Substitutions in a minibinder against heptaprenylglyceryl phosphate synthase

The binder covered a surface of helices and loops on heptaprenylglyceryl phosphate synthase from Oceanobacillus iheyensis. A hydrophobic patch of proline, phenylalanine and methionine lay there beside an acidic rim and a helix bearing leucines, serines and arginines. All structures and outcomes described here were computed predictions, and none was measured.

Target sequence: MKNINEWHHIFKLDPAKEISDEHLDQICESGTDAIIVGGTDNVTLDGVLDLLSRIRRSHMVPVVLEVSEEETLTPGFDYYFVPMVLNSKEKKYMMDIQHKAIKEFIDMMEFAEVYFEGYCILNEDAKAFQYTNCVMPDLDDVKAYAYMAEKVFHLPFFYIEYSGAYGDPTLVKEVKEELQNTQLLYGGGIETTAQAKEMKEYADTIIVGNSIYTNINEALKTVEAVKGN

Starting binder, 85 residues: MTKKEKIADRIMRAIREFSKDFNEFIEEGTIEEIERFLKVLDRKIRGAIQRAAAKGSLTKEAEEALFFRLNEFMQEVRELKRRLQ

Here is the predicted structure of the unmutated complex.
């Protein structure tokens, strides 16, 4: 299994959204480095386990649970990405969910499988931004959050999230320049190979989600765009 | 619910959901896919039970019930695999 710091491309699947077995097979066999299972709302334990089972019954691709609430934390995944929403006004989304998950469930987990993400949500129209009560940061704020993620919290990841919108590559570039060891993840609005290549120029890893559900053929092409160079 | 009860419940929920999902795919999977799924599931779920037990986060009764249910599921799957051969 590849080291996570060598991952270039991830597909993100929402267990609350339908995906055909045919499309799921194409995603899992695309050459993507991993599948993240996670969503903003209506995500249930039964739903995450069902999607995990569908992937594992025929595929070897690594499968990650993105743990946005302790109610969906479960053994069975290869890795667990735990968001800390740095630009939230509420301690709940930055720390309390994570504290409760550790307090209640860490003893069943393998620590080497758990990775915390310094999350920065930059699309004020996104459900995730509104749900977690975020503040829209300017560029200097985002760079300061990246500094905190790496130098204060020593997090393995800093994750720039634009959700359904395509973000600003110049911002991503400047954030990358602030990071020496923390891996930069980018997600949001990648619908074309050109967009995938542009963001991969600066982010260490790109995450493609929404286009799976709107144009699977273009989503699949993003894998080769960033890994087939 | 106590911490021990939450951990036991969460692991038991996982075993039950995997058992349900397995019954839905058994007719579609190859023997190799079924065996691979069993190995991963056994490693991941058995590991979680063992880690929680080692930390004192499962009662003896809960640990025994979880292992029994996991082993029961594994035996059921092995029996079905044998009949498909």
């Amino acid at each position: 299994m590849k080291n996570i710091n060598e991952w270039h491309h991830i597909f993100k699947l929402d267990p609350a959204k339908e995906i055909s077995d045919e499309h799921l097979d194409q995603i899992c066999e695309s050459g993507t480095d991993a599948i993240i299972v996670g969503g903003t709302d209506n995500v249930t334990l039964d739903g995450v386990l069902d999607l995990l089972s569908r992937i594992r019954r025929s595929h070897m691709v690594p499968v990650v649970l993105e743990v946005s609430e302790e109610e969906t934390l479960t053994p069975g995944f290869d890795y667990y990405f735990v968001p800390m929403v740095l630009n939230s006004k509420e301690k709940k989304y930055m720390m309390d969910i994570q504290h409760k998950a550790i307090k209640e469930f860490i003893d069943m987990m393998e620590f080497a499988e758990v990775y915390f993400e310094g999350y920065c949500i930059l699309n004020e129209d996104a459900k995730a931004f509104q749900y977690t009560n975020c503040v829209m940061p300017d560029l200097d704020d985002v760079k300061a959050y990246a500094y905190m993620a790496e130098k204060v919290f020593h997090l393995p990841f800093f994750y720039i999230e634009y959700s359904g919108a395509y973000g600003d590559p110049t911002l991503v570039k400047e954030v990358k320049e602030e990071l020496q060891n923390t891996q930069l993840l980018y997600g949001g609005g990648i619908e074309t190979t050109a967009q995938a290549k542009e963001m991969k120029e600066y982010a260490d890893t790109i995450i493609v989600g929404n286009s799976i559900y709107t144009n699977i053929n273009e989503a699949l092409k993003t894998v080769e765009a960033v890994k087939g160079n | 619910m106590t911490k021990k009860e939450k951990i036991a419940d969460r692991i038991m929920r996982a075993i039950r959901e995997f058992s349900k999902d397995f019954n839905e795919f058994i007719e579609e999977g190859t023997i190799e896919e079924i065996e691979r799924f069993l190995k991963v599931l056994d490693r991941k779920i058995r590991g979680a039970i063992q880690r929680a037990a080692a930390k004192g986060s499962l009662t003896k009764e809960a640990e025994e019930a979880l292992f029994f249910r996991l082993n029961e599921f594994m035996q059921e799957v092995r029996e079905l695999k044998r009949r498909l051969q």

The binder's first two helices formed most of the interface. Its Ile7, Ile11, Ile45, Ala48 and Ala52 covered the patch at target Pro75, Phe105 and Met108, while its Lys3, Lys6, Arg13 and Lys44 formed salt bridges with surrounding acidic residues. Below, residues belong to the binder unless assigned to the target. Each mutant was made from, and compared with, the best design so far.

1. Arg10Thr/Ala48Leu ranked far worse than the starting design. Arg10, in helix 1, had hydrogen-bonded to the backbone of target Glu70 and Leu73, and Ala48, in helix 2, had rested against target Pro75 and Met108. The mutant could not be placed reliably on the target, so lost hydrogen bonds and crowding by leucine both remained possible causes.

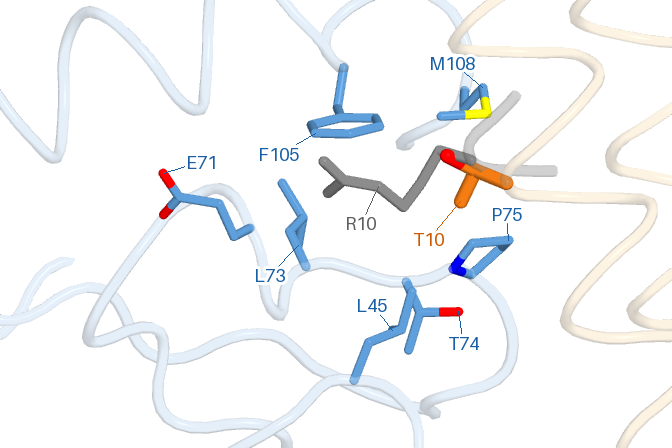
Arg10Thr, with the old side chain gray, the new one orange, and target residues including Leu73 and Phe105 blue. Throughout, dashed lines are the polar contacts of just the one model drawn; the text counts only contacts that most of the models share.

2. Glu17Arg/Ile45Lys weakened the modelled interaction. Arg17 replaced an acid near target Asp46 and gained a salt bridge to target Asp50. Lys45, however, only grazed target Pro75, against which isoleucine had packed. Placing a charge on the hydrophobic patch probably cost more than the new bridge returned.

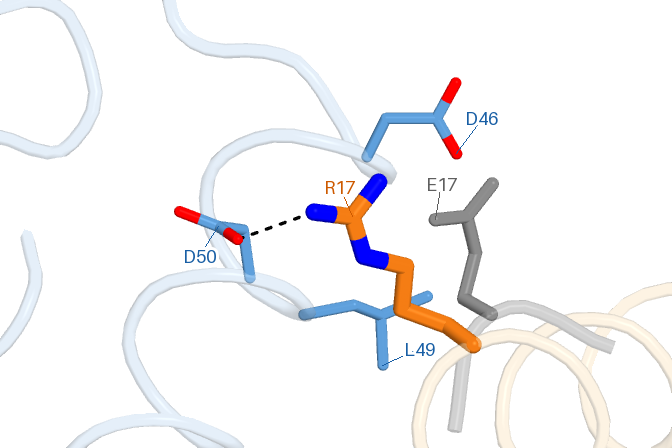
Glu17Arg beside target Asp46, Leu49 and Asp50.

3. Glu17Ala/Phe37Tyr left the ranking essentially unchanged. Alanine kept the contact with target Leu49 while removing the like charge near target Asp46, and tyrosine extended the packing at position 37 from target Arg56 to Arg57. Despite this plausible chemistry, the starting design stayed in place.

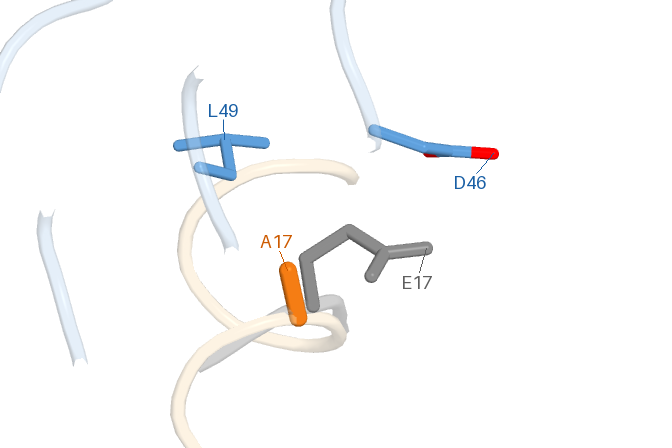
Glu17Ala with target Asp46 and Leu49.

4. Phe25Asn/Glu33Met ranked better and became the best design so far. Both positions kept their partners, target Arg57 and Ser58 respectively. Elsewhere, Glu28 gained a salt bridge to target Arg57, and Asp21 no longer lay close to target Asp50. Better charge pairing may have contributed, although neither substitution could be credited alone.

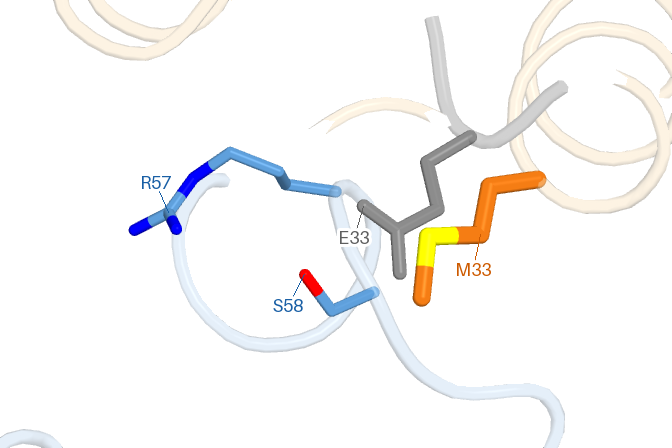
Glu33Met near target Arg57 and Ser58.

5. With Arg10Val/Glu17Ala/Asp21Tyr/Phe37Tyr, the modelled interaction became weaker. Val10 touched target Thr74 and Phe105 without arginine's backbone hydrogen bonds, Ala17 lost a hydrogen bond to target Ser53, and Tyr37 lay against target Arg56 and Arg57. Tyr21 exchanged a salt bridge with target Arg57 for a hydrogen bond, perhaps leaving that charge less well compensated.

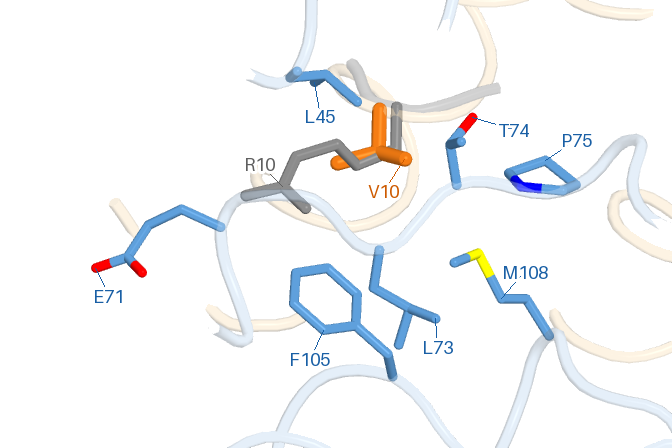
Arg10Val among target residues including Thr74 and Phe105.

6. Arg10Asn/Glu17Ser/Glu28Asp/Arg36Tyr ranked about the same. Asn10 hydrogen-bonded to target Leu73 and Thr74, and Ser17 to target Leu49 and Ser53. The shorter Asp28 lost the bridge to target Arg57, while Tyr36 stayed on target Met60 but gave up hydrogen bonds to the neighbouring backbone. Gains and losses may have cancelled.

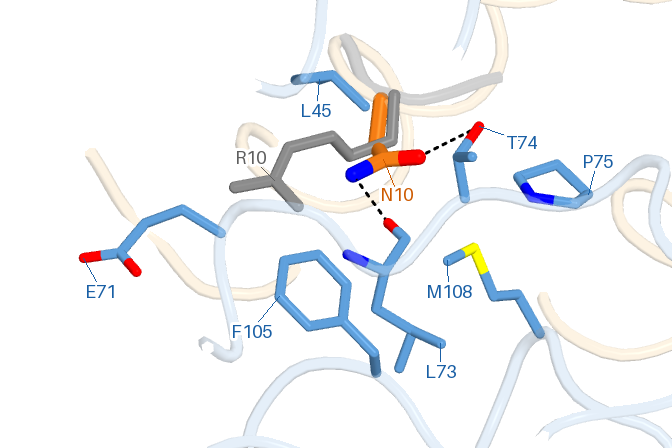
Arg10Asn beside target Leu73, Thr74 and Phe105.

7. Gly29Phe/Phe37Tyr strengthened the modelled interaction, and both substitutions were carried forward. Phe29, in the loop after helix 1, reached target Arg57, whereas glycine had made no steady contact. Tyr37 turned a marginal contact with target Arg56 into packing against both arginines, and Met33 also met target Arg57. Aromatic rings pack well along arginine side chains, so enclosing this one plausibly explained the gain.

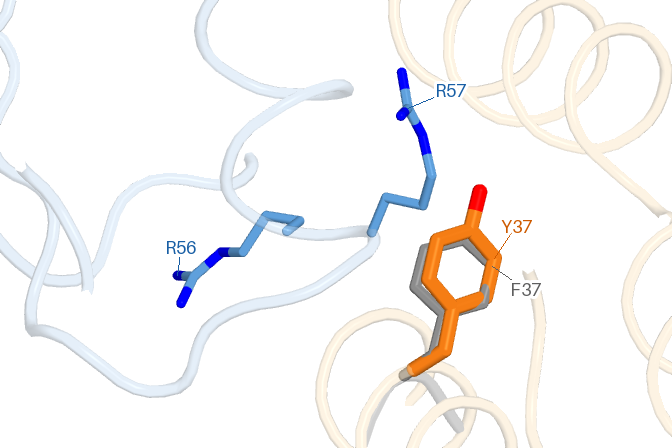
Phe37Tyr with target Arg56 and Arg57.

8. Arg10Val/Met33Asn made no appreciable difference to the ranking. Valine traded hydrogen bonds to the target backbone for packing against target Leu45, Thr74, Pro75, Phe105 and Met108, a largely nonpolar setting suited to it. Asn33 only brushed target Arg57 and Ser58, which methionine had covered, possibly offsetting any benefit.

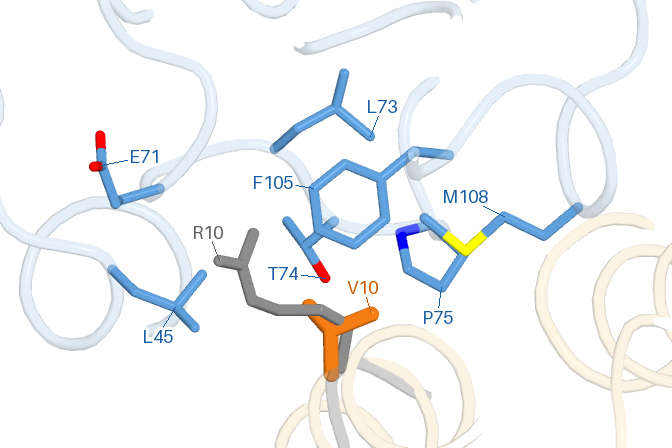
Arg10Val amid target Leu45, Thr74, Pro75, Phe105 and Met108.

9. Glu17Ala/Met33Gln ranked level with the best design so far. Ala17 shed both a hydrogen bond to target Ser53 and a like-charge approach to target Asp50, perhaps an even exchange. Gln33 retained target Ser58 but no longer touched target Arg57.

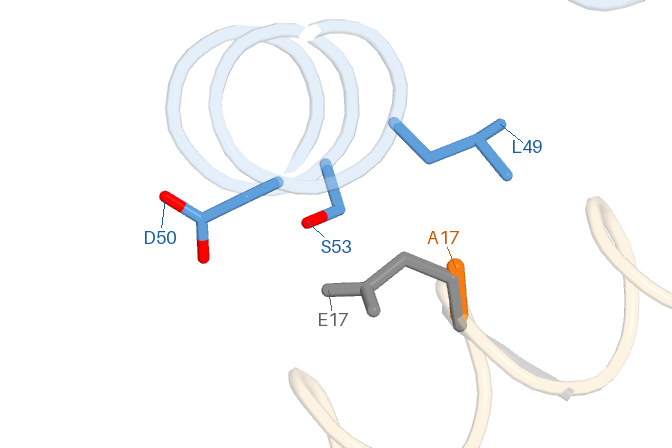
Glu17Ala near target Leu49, Asp50 and Ser53.

10. The modelled interaction held steady with Arg10Val/Val77Leu. Val10 again replaced backbone hydrogen bonds with contacts on the hydrophobic patch. Position 77, in helix 3, had no stable target contact before or after, which suggested that valine and arginine served about equally at position 10.

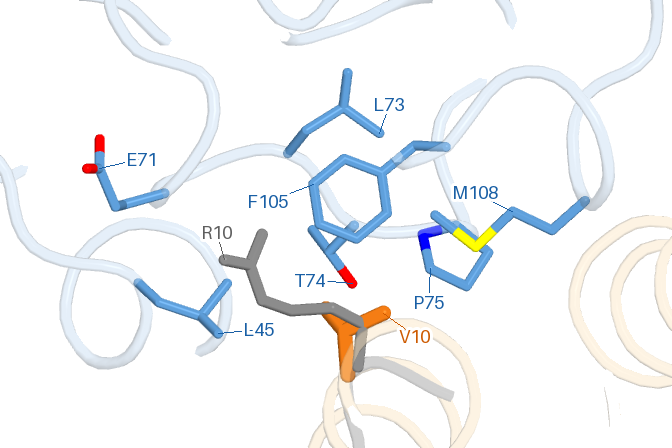
Arg10Val with target Pro75, Phe105, Met108 and their neighbours.

11. Ile11Tyr/Ala48Lys ranked worse. Tyr11 added target Pro75 to its contact with target Met108, but Lys48 left both residues for target Glu110 and a salt bridge with target Glu113. Ile7 also lost target Met108. The larger side chains apparently disturbed close hydrophobic packing, which new charge pairs did not replace.

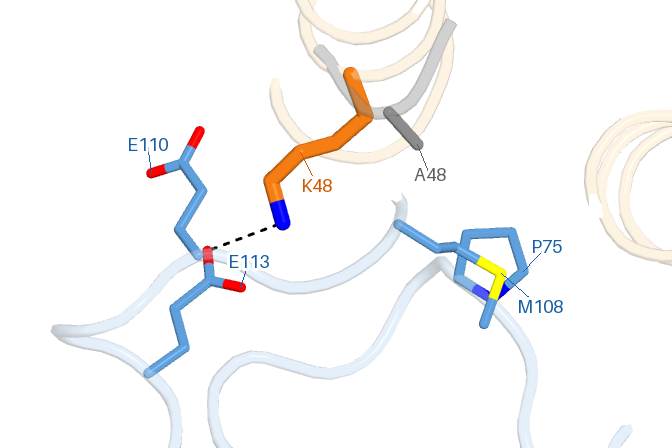
Ala48Lys beside target Pro75, Met108, Glu110 and Glu113.

12. Ala48Tyr/Ser57Asn gave a weaker modelled interaction. Tyr48 kept alanine's partners and hydrogen-bonded to target Tyr80, while Asn57, in the loop after helix 2, kept a hydrogen bond to target Asp107 but lost its packing there. The backbone hydrogen bond between Ala52 and target Asp107 disappeared, suggesting that added bulk had displaced the end of helix 2.

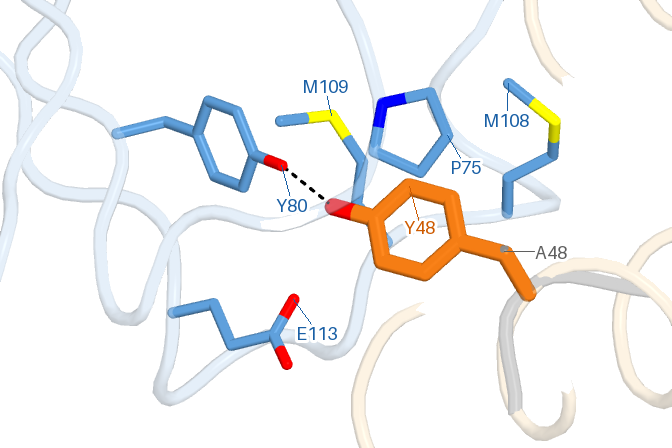
Ala48Tyr among target residues including Pro75, Tyr80 and Met108.

13. Arg10Val/Phe73Leu ranked much as the best design so far did. Val10 contacted target Thr74 and Phe105 in place of arginine's hydrogen bonds, which again appeared dispensable. Neither side chain at position 73, in helix 3, steadily engaged the target.

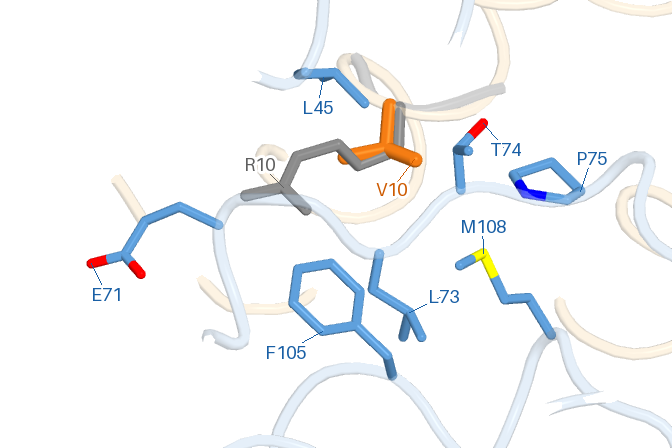
Arg10Val near target Glu71, Thr74 and Phe105.

14. Asp21Glu/Ala52Trp made the modelled interaction far weaker. Glu21 preserved the salt bridge to target Arg57 but approached the like charge of target Asp50. Trp52 reached target Pro75, while Ile7 lost target Met108 and Lys3 lost its bridge to target Asp107. A large ring in alanine's place may have wedged this region apart, although the substitutions were not separated.

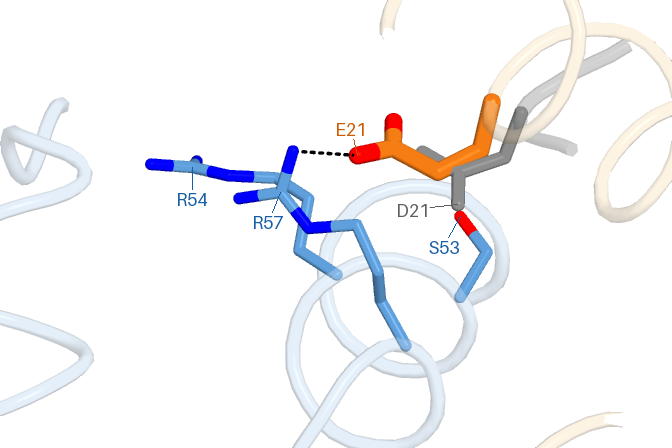
Asp21Glu with target Ser53, Arg54 and Arg57.

15. Lys3Arg/Ser57Leu ranked worse. Arg3 kept the salt bridge to target Asp107 and added hydrogen bonds to the backbone of target Lys103 and Glu104. Leucine, lacking a hydroxyl, could not reproduce serine's hydrogen bond to target Asp107, and Ala52 lost its backbone bond to the same residue. Those losses probably outweighed the additions.

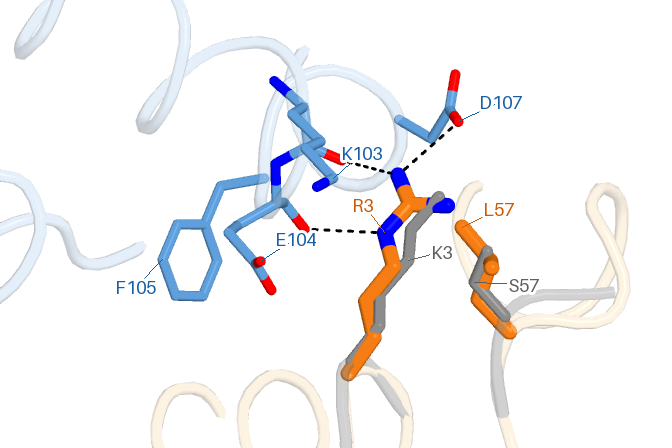
Lys3Arg and Ser57Leu beside target Lys103, Glu104, Phe105 and Asp107.

16. Arg10Val/Glu17Ala/Asp21Glu/Tyr37Trp produced no clear change in rank. Val10 and Ala17 gave up hydrogen bonds but touched target Leu45 and Leu49 respectively. Trp37 maintained aromatic packing against target Arg56 and Arg57, and Glu21 kept its salt bridge. Tolerance of Glu21 here pointed to Trp52 as the likelier liability in mutant 14.

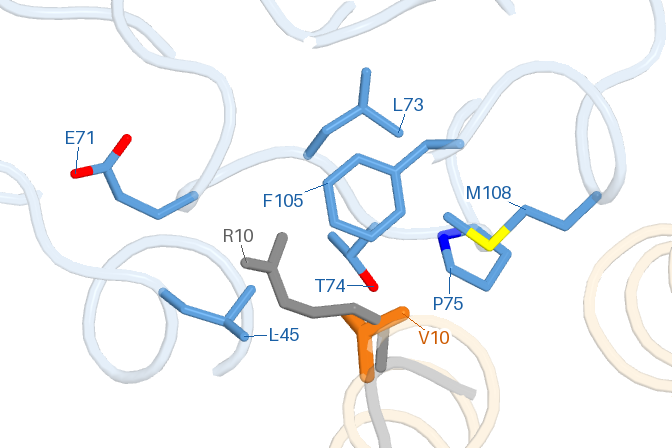
Arg10Val alongside target Leu45, Thr74 and Met108.

17. Arg10Val/Arg16Asn/Glu17Ala/Phe68Lys ranked slightly better and became the best design so far. Val10 exchanged backbone hydrogen bonds for packing across the hydrophobic patch, and Ala17 kept target Leu49 without placing an acid near target Asp50. Positions 16 and 68 had no steady target contact in either form. Because Val10 and Ala17 had appeared together before without a gain, the contacts did not explain this small one.

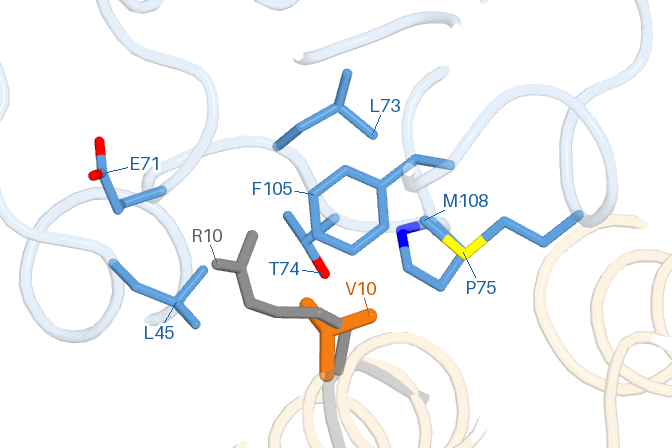
Arg10Val with target Leu45, Thr74, Pro75, Phe105 and Met108.

18. The modelled interaction weakened with Arg13Tyr/Lys44Met. Tyr13 replaced a salt bridge to target Asp46 with a hydrogen bond. Met44 still lay along target Gly76 and Phe77 but could not pair with target Glu113. Both side chains found additional packing, so the loss of positive charge opposite these acids was a likely cause.

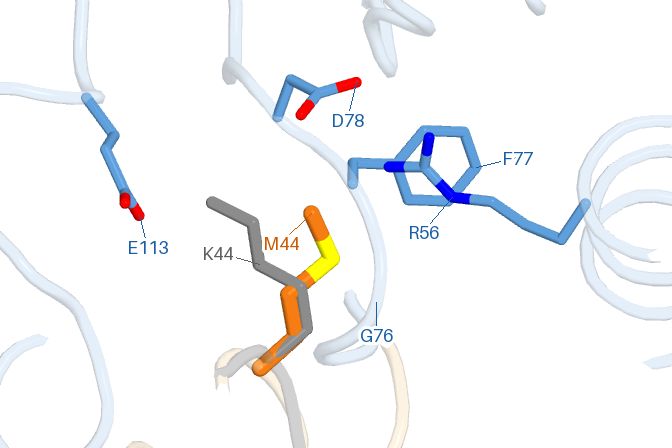
Lys44Met near target Arg56, Gly76, Phe77, Asp78 and Glu113.

19. Glu28Lys/Phe73Leu ranked about the same and was not carried forward. Reversing the charge at position 28 replaced the bridge to target Arg57 with a like-charge approach, but a new bridge to the target's own Asp21 may have compensated. Leu73 again made no steady contact with the target.

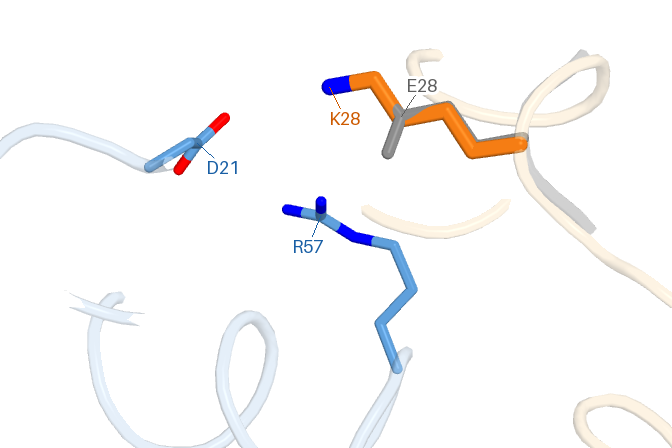
Glu28Lys with the target's Asp21 and Arg57.

The best design overall was mutant 17, which carried Arg10Val/Arg16Asn/Glu17Ala/Phe25Asn/Gly29Phe/Glu33Met/Phe37Tyr/Phe68Lys. It ranked far better than the starting design, and its interface was predicted with confidence.

Final sequence: MTKKEKIADVIMRAINAFSKDFNENIEEFTIEMIERYLKVLDRKIRGAIQRAAAKGSLTKEAEEALFKRLNEFMQEVRELKRRLQ

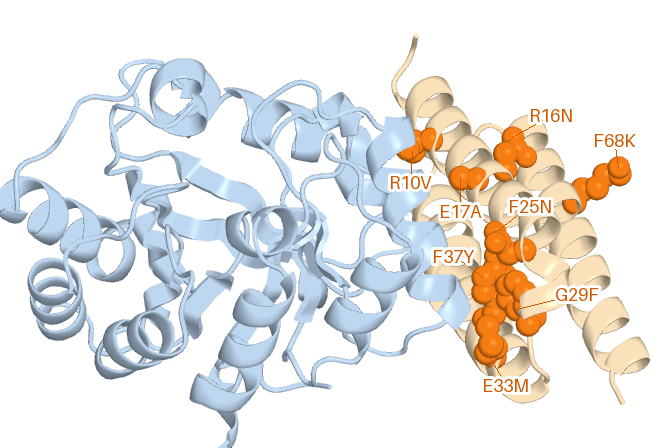
The final complex, with the target pale blue, the binder pale orange and side chains that differ from the start as orange spheres.

Taken together, the predictions favored close hydrophobic packing over target Pro75, Phe105 and Met108, supplied by Ile7, Val10, Ile11 and Ile45, with small alanines at positions 48 and 52. Around this patch they favored complementary polar groups: Arg13 opposite target Asp46, Lys44 opposite target Glu113, Lys6 opposite target Glu104, and Lys3 and Ser57 at target Asp107. At target Arg56 and Arg57, they favored aromatic residues at positions 29 and 37, the Asn25 and Met33 pair, and an acid at position 21. Positions 10, 17, 28 and 33 accepted several kinds of side chain.

Since substitutions always came in combination, individual liabilities remained inferences. The predictions nevertheless favored avoiding bulk at positions 48 and 52, a charge at position 45, neutral replacements for the salt bridges at positions 13, 21 and 44, and changes that broke the hydrogen bonds to target Asp107.